# Substitutions in a minibinder against Ilyobacter ComEA

The target is the competence protein ComEA helix-hairpin-helix repeat protein from Ilyobacter.

Target sequence: MSENRKFLLLILLILGIFAGEKLYKNFNTEKNKKESKYELTVTRNAYKDKNKPLDINKATVDTMLKNGINLRYAEGIDEYREITGGFQNIEELRRIKGIGAKTLEKISGKVKVYEKAKRNKLYINEASDKILLYFGFTKKEIKKIRKKQKENFKINSNIEFRELLDDERYYYFKDFVQYERY

Starting binder sequence: SLPEETQERIEAIAARVPPEDRGNVLATGRIAAQAGEDYRYGDPSPETEARAERAASRLKALLERNFTIRPRQ

Computed backbone of the complex, before any changes:
């Protein structure tokens, strides 16, 4: 039986979830006719998460939780990385719904961008507004993208894309924007 | 939804942690409880087992922030 399965059974027992008499009976009969095998004790060291900021591009959701990051934000960070390829700077946290300036300040004490992530390819004609926001487009830029897509069915080339943006913005996006999936 | 006893146990565990961790324990505990219910009483399959194991791992990681889980003597 795997270590994860043993912890699953322990968590279910702690939460009072029984899989009927069969699971409860096996747990108590095999190992502990006397007492439960596991107990919770308080440890003060669990509050000490000050040594080294987590790598925001590598930390697992479990590790983020252990270091005091709220589940909602940890899941958002994980989703953002999967979609975009990862964080290039810590301010990108604000692209995640529910993470404003206050939350960014709290999380930035616990995580850091050690190495800037390479962006995933962005298939601009397939991307939702959420995905475009994650890659850094403004609402105004998204409006222009949608207008061009409506006029021309889709955006077909760097030339058409460049028309929608200031030069600095175009230069930033052109390295990862794709117009067709091949 | 979750049985009342399960919800009460989650709340009892959350009451034992500092206020800054309490919301996280409540949220993670409810997800682990629901995944456990789905696995044990719903559709036991490799997929529901994997989801339950993942949710339990997350709750364990969060509880270990404030508690040590160890065998009884």
């Amino acid at each position: 039986m795997s270590e994860n399965r043993k912890f699953l059974l322990l968590i279910l027992l702690i939460l009072g979830i029984f899989a009927g008499e069969k699971l409860y009976k096996n747990f108590n009969t095999e190992k502990n006719k006397k007492e439960s095998k596991y107990e919770l004790t308080v440890t003060r060291n669990a509050y000490k998460d000050k040594n080294k900021p987590l790598d925001i591009n590598k930390a697992t959701v479990d590790t983020m939780l252990k270091n005091g990051i709220n589940l909602r934000y940890a899941e958002g960070i994980d989703e953002y990385r999967e979609i975009t390829g990862g964080f290039q700077n810590i301010e990108e946290l604000r692209r995640i719904k529910g993470i404003g300036a206050k939350t960014l300040e709290k999380i930035s004490g616990k995580v850091k961008v050690y190495e800037k992530a390479k962006r995933n390819k962005l298939y601009i004609n397939e991307a939702s507004d959420k995905i475009l926001l994650y890659f850094g487009f403004t609402k105004k830029e998204i409006k222009k993208i949608r207008k061009k897509q409506k006029e021309n069915f889709k955006i077909n080339s760097n030339i058409e894309f460049r028309e929608l943006l200031d030069d600095e913005r175009y230069y930033y996006f052109k390295d990862f924007v794709q117009y067709e999936r091949y | 939804s979750l049985p009342e006893e399960t919800q009460e146990r989650i709340e009892a565990i959350a009451a034992r942690v500092p206020p800054e961790d309490r919301g996280n324990v409540l949220a993670t505990g409810r997800i682990a409880a629901q995944a456990g219910e789905d696995y044990r009483y719903g559709d036991p399959s490799p997929e529901t087992e994997a989801r339950a194991e993942r949710a339990a791992s997350r709750l364990k990681a969060l509880l270990e922030r404030n508690f040590t889980i160890r065998p009884r003597q």

All structures, and all gains, losses and ties in binding, are computed rather than measured.

## A50E and N66F

With A50E and N66F in the starting binder, predicted binding stays about the same. Binder position 50 has no lasting target contact as either residue. Position 66 keeps its backbone hydrogen bond to target Thr43, which plausibly depends little on the side chain. The starting design remains the incumbent.

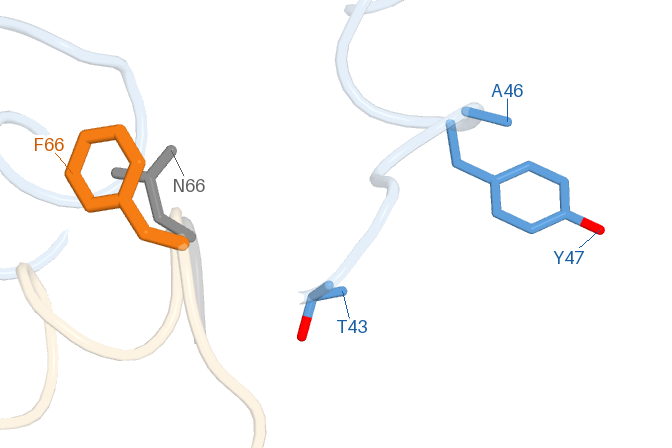
N66F near target Thr43, Ala46 and Tyr47, with the old side chain gray, the new one orange and target residues blue. Dashes in these pictures mark polar contacts in a single prediction; the text follows the consensus of the predictions, so the two can differ.

## K60L

K60L is predicted to be roughly affinity-neutral and is not kept. Binder Lys60 lies against target Phe7, whereas leucine meets target Arg5, Leu8, Leu9 and Leu12 in a shifted pose. Contacts lost at target Gly16 and Ile17 may offset the new hydrophobic packing.

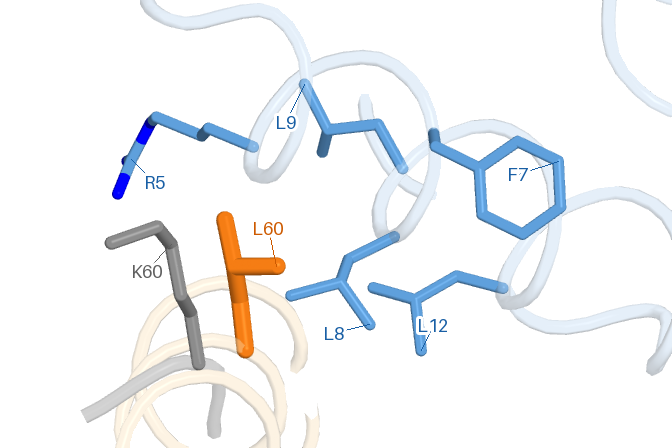
K60L with target Arg5, Phe7, Leu8, Leu9 and Leu12.

## R9N, A56F and F67S

The combination of R9N, A56F and F67S seems to hurt predicted binding. In the incumbent, Arg9 contacts target Leu15 and Gly16, Ala56 contacts target Leu8 and Ile11, and Phe67 covers target Leu40, Thr41 and Val42. The variant cannot be placed reliably. Losing the ring at 67 is one possible cause, but it is not isolated.

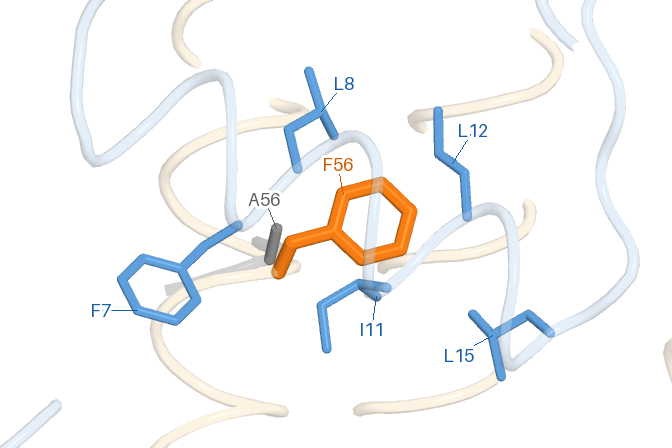
A56F overlaid on the earlier pose, near target Leu8 and Ile11.

## L59D, K60G and F67W

When the binder takes L59D, K60G and F67W, its computed affinity falls, and no dependable pose emerges. Aspartate would put a charge where binder Leu59 meets target Ile11 and Leu15, glycine could loosen the binder's third helix, and tryptophan could crowd the target strand. Any of these may contribute.

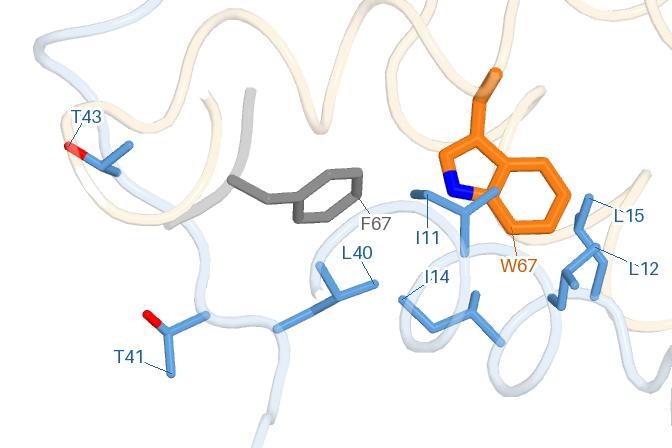
F67W overlaid on the earlier pose, near target Leu40, Thr41 and Thr43.

## N24A, E53I and R72K

Modelling indicates that N24A, E53I and R72K weaken the interface, leaving the binder's placement uncertain. Alanine cannot reproduce the side-chain hydrogen bonding available to binder Asn24, which engages the backbone of target Ile69 and Leu71. However, binder Glu53 also touches target Asn4 and Leu8, and binder Arg72 pairs with target Glu39, so the cause is unresolved.

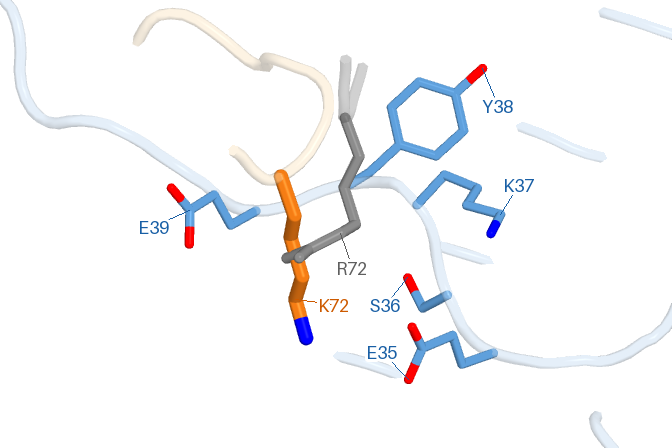
R72K beside target Ser36, Lys37 and Glu39.

## D21M, F67L and R70Y

Taken together, D21M, F67L and R70Y appear to disfavor modelled binding, and the complex is poorly defined. Binder Asp21 has no persistent target contact, while Arg70 bonds through its backbone to target Glu39. Reduced packing at binder position 67 is a reasonable suspect, though the other substitutions may matter.

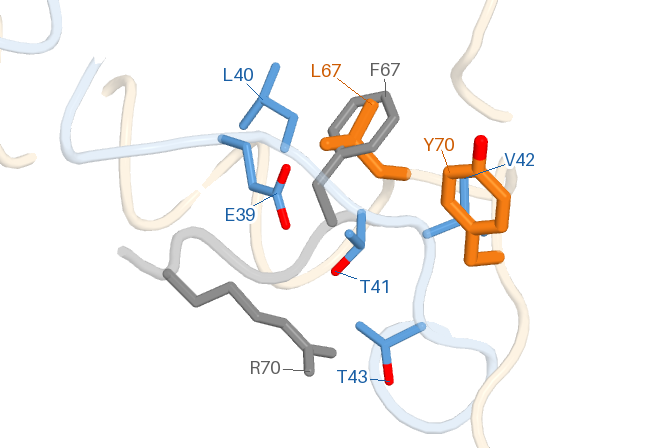
F67L and R70Y overlaid on the earlier pose, along target Glu39 to Thr43.

## R65W

If R65W is made alone, predicted binding goes down. Binder Arg65 rests against Gly68 in a target loop, and the variant yields no trustworthy pose. A rigid indole may fit this loop less well than a flexible, charged chain.

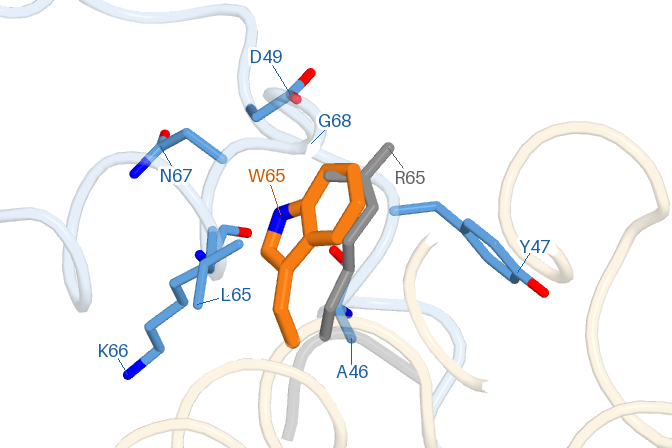
R65W overlaid on the earlier pose, near target Tyr47, Lys66 and Gly68.

## L59F

L59F is predicted to enhance affinity and gives a new incumbent. Binder Phe59 contacts target Ile11 and Leu15, as leucine does, and its larger ring probably fills this hydrophobic site more fully. Elsewhere, binder Ile10, Ile13 and Thr28 gain contacts with target Leu15, Leu40 and Leu71, respectively.

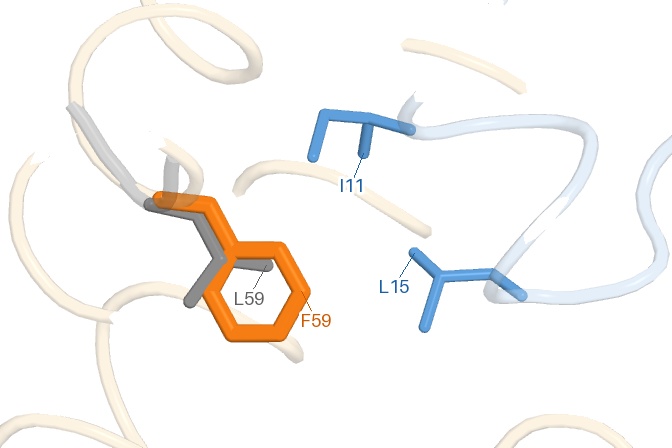
L59F with target Ile11 and Leu15.

## A27L and A56F

Adding A27L and A56F seems to help predicted binding greatly, and both are carried forward. Binder Ala27 only grazes target Leu71, whereas leucine packs against target Leu71 and Arg72. The pose shifts, and binder position 56 leaves target Leu8 and Ile11 without finding a stable partner. The contacts point toward the longer reach of Leu27, although neither substitution is tested alone.

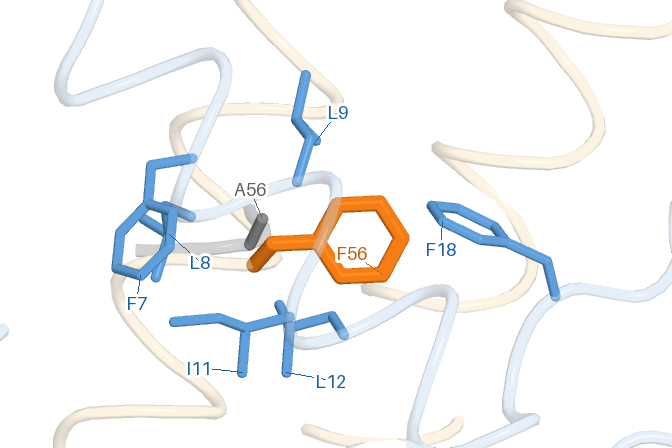
A56F with target Phe7, Leu8, Ile11 and Phe18.

## L62V

With L62V, the binder's expected affinity rises, and this design becomes the incumbent. Both leucine and valine at this third-helix position touch target Leu65, so the contacts do not explain the gain.

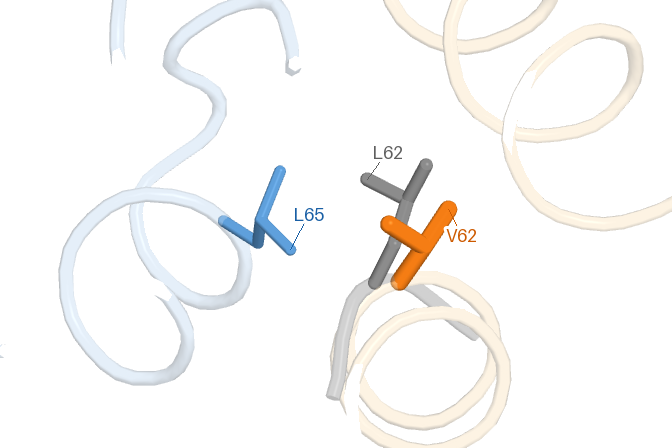
L62V beside target Leu65.

## E5Q, T28V and A61I

The model indicates that E5Q, T28V and A61I strengthen the interface, and all are retained. Binder Val28 offers target Leu71 a methyl group in place of a hydroxyl, plausibly a better hydrophobic match. Binder Ile61 adds target Leu65 to its contacts with Asp62 and Lys66, while binder Gln5 has no regular partner. Binder Arg58 also gains a salt bridge to target Asp62. The credit cannot be divided.

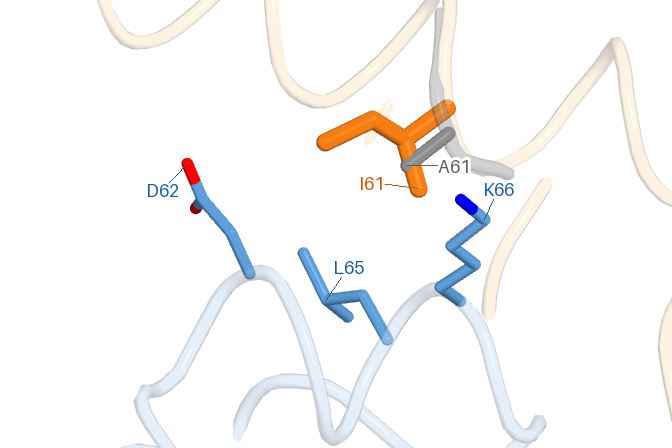
A61I with target Asp62, Leu65 and Lys66.

## A32L, F56W and N66S

As a set, A32L, F56W and N66S appear to disfavor predicted binding. In the incumbent, Phe56 now lies against target Leu10 and Ile14, but tryptophan meets target Ala19 instead. Binder Leu32 only brushes target Ile17, and the backbone bond at binder position 66 moves from target Thr43 to Asn45. The shifted pose also loses packing on target Phe18 and Leu40, which may explain the decline.

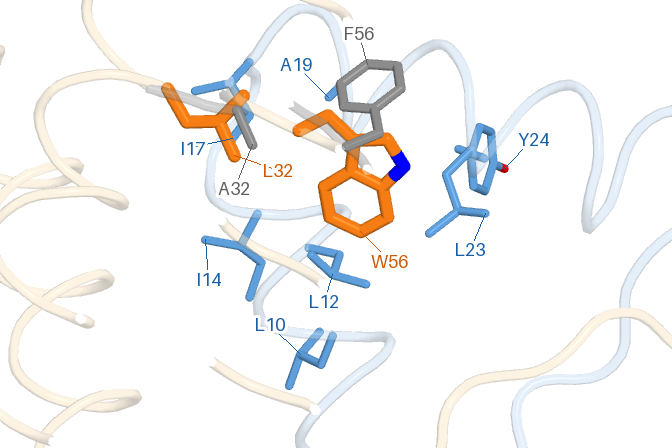
F56W and A32L with target Leu10, Ile14, Ile17 and Ala19.

## K60E and F67D

If K60E and F67D are introduced, computed binding drops sharply. The pose shifts, with binder position 60 giving up target Leu10 and Leu13, and position 67 losing its hold on target Leu40 to Val42. Carboxylates probably suit these largely nonpolar surfaces less well than a phenyl ring or lysine's long aliphatic stem.

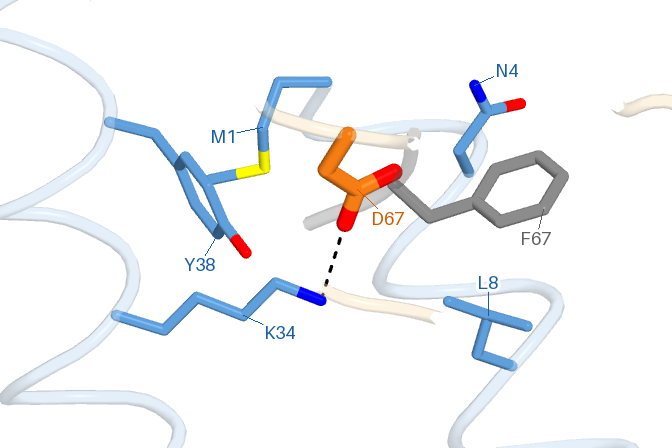
F67D with the old binder overlaid on the new pose, showing target Met1, Asn4, Leu8, Lys34 and Tyr38.

## R9E, N24I and Y39L

The R9E, N24I and Y39L variant is predicted to have much lower affinity. Binder Ile24 still touches target Asn70 but lacks the amide to bond with the backbone of target Ile69 and Leu71. As the pose shifts, binder position 9 moves from target Phe18 to Phe7, and position 39 does the reverse. The lost hydrogen bonds are a plausible cause, though not an isolated one.

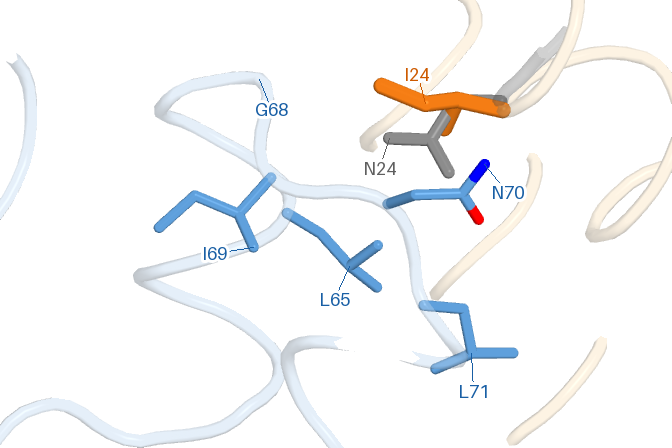
N24I beside target Gly68, Ile69, Asn70 and Leu71.

## R65W, T68L and R72W

Combining R65W, T68L and R72W seems to hurt modelled binding severely, and the binder adopts a different pose. Hydrogen bonds disappear between binder position 65 and target Lys66, position 68 and target Thr41 and Thr43, and position 72 and target Lys37. R65W is unfavorable alone in the starting design, and disrupted strand pairing probably adds to the cost.

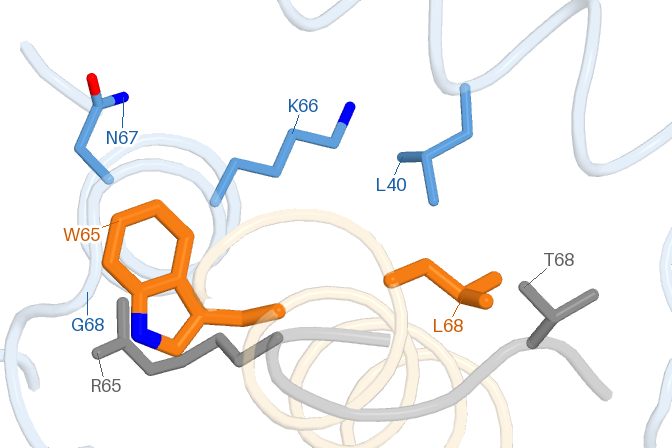
R65W and T68L with the old binder overlaid on the new pose, showing target Leu40 and Lys66 to Gly68.

## R58F

When the binder carries R58F, its predicted affinity falls steeply, and no convincing pose remains. Binder Arg58 packs against target Val61, Leu65 and Leu71 while forming salt bridges to target Asp62 and Glu75. Phenylalanine offers nonpolar surface but no charge, which suggests that the ion pairs matter.

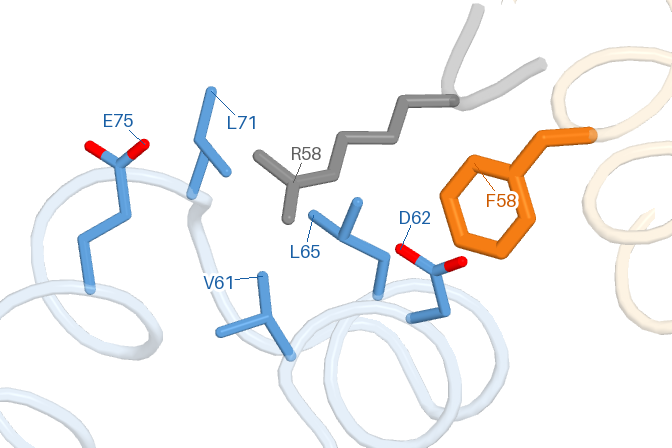
R58F overlaid on the earlier pose, among target Val61, Asp62, Leu65, Leu71 and Glu75.

## F56Q and I61A

According to the model, F56Q and I61A leave interface strength about the same, so the incumbent stands. In a shifted pose, binder Gln56 meets target Leu8 and Ile11 instead of Leu10 and Ile14, and binder Ala61 loses target Leu65. Restored polar contacts, from binder Ser57 to target Asp62 and binder Glu64 to target Lys66, may compensate.

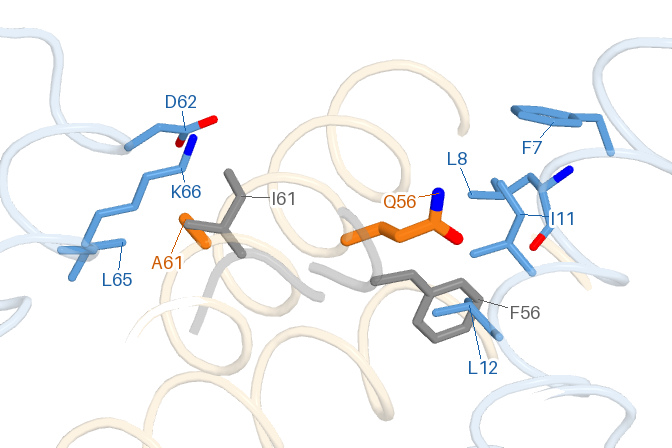
F56Q and I61A with target Leu8, Ile11, Asp62, Leu65 and Lys66.

## The final design

The best design carries E5Q, A27L, T28V, A56F, L59F, A61I and L62V, and is predicted to bind far better than the start.

Final sequence: SLPEQTQERIEAIAARVPPEDRGNVLLVGRIAAQAGEDYRYGDPSPETEARAERAFSRFKIVLERNFTIRPRQ

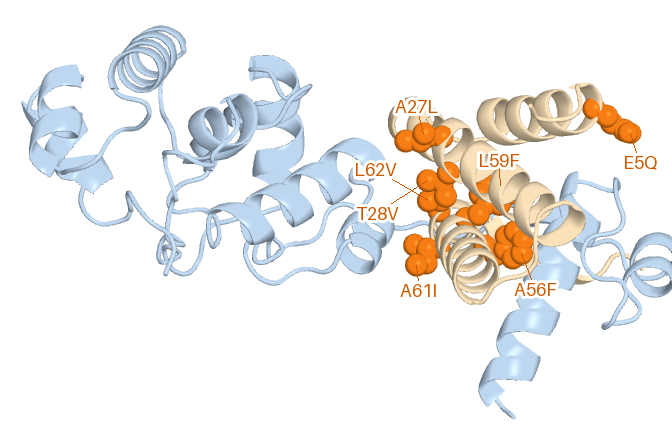
The final complex, with the target pale blue, the binder pale orange and the substituted side chains as orange spheres.

## What the predictions favor

Single substitutions give the clearest preferences. The predictions favor arginine at binder position 58, where it reaches target Asp62 and Glu75, along with phenylalanine over leucine at 59, valine over leucine at 62, and arginine over tryptophan at 65.

Combined substitutions suggest keeping a hydrogen-bonding asparagine at binder position 24, with aliphatic side chains at 27 and 28 against target Leu71. They also favor a binder strand that pairs with the target backbone between Lys37 and Thr43 and lays Phe67 across it. Binder positions 56 and 61 appear more permissive.

Changes to avoid include removing the charge at binder position 58 and, with less certainty, placing acidic residues at 59, 60 or 67, nonpolar residues at 24, or substitutions that disturb the strand pairing.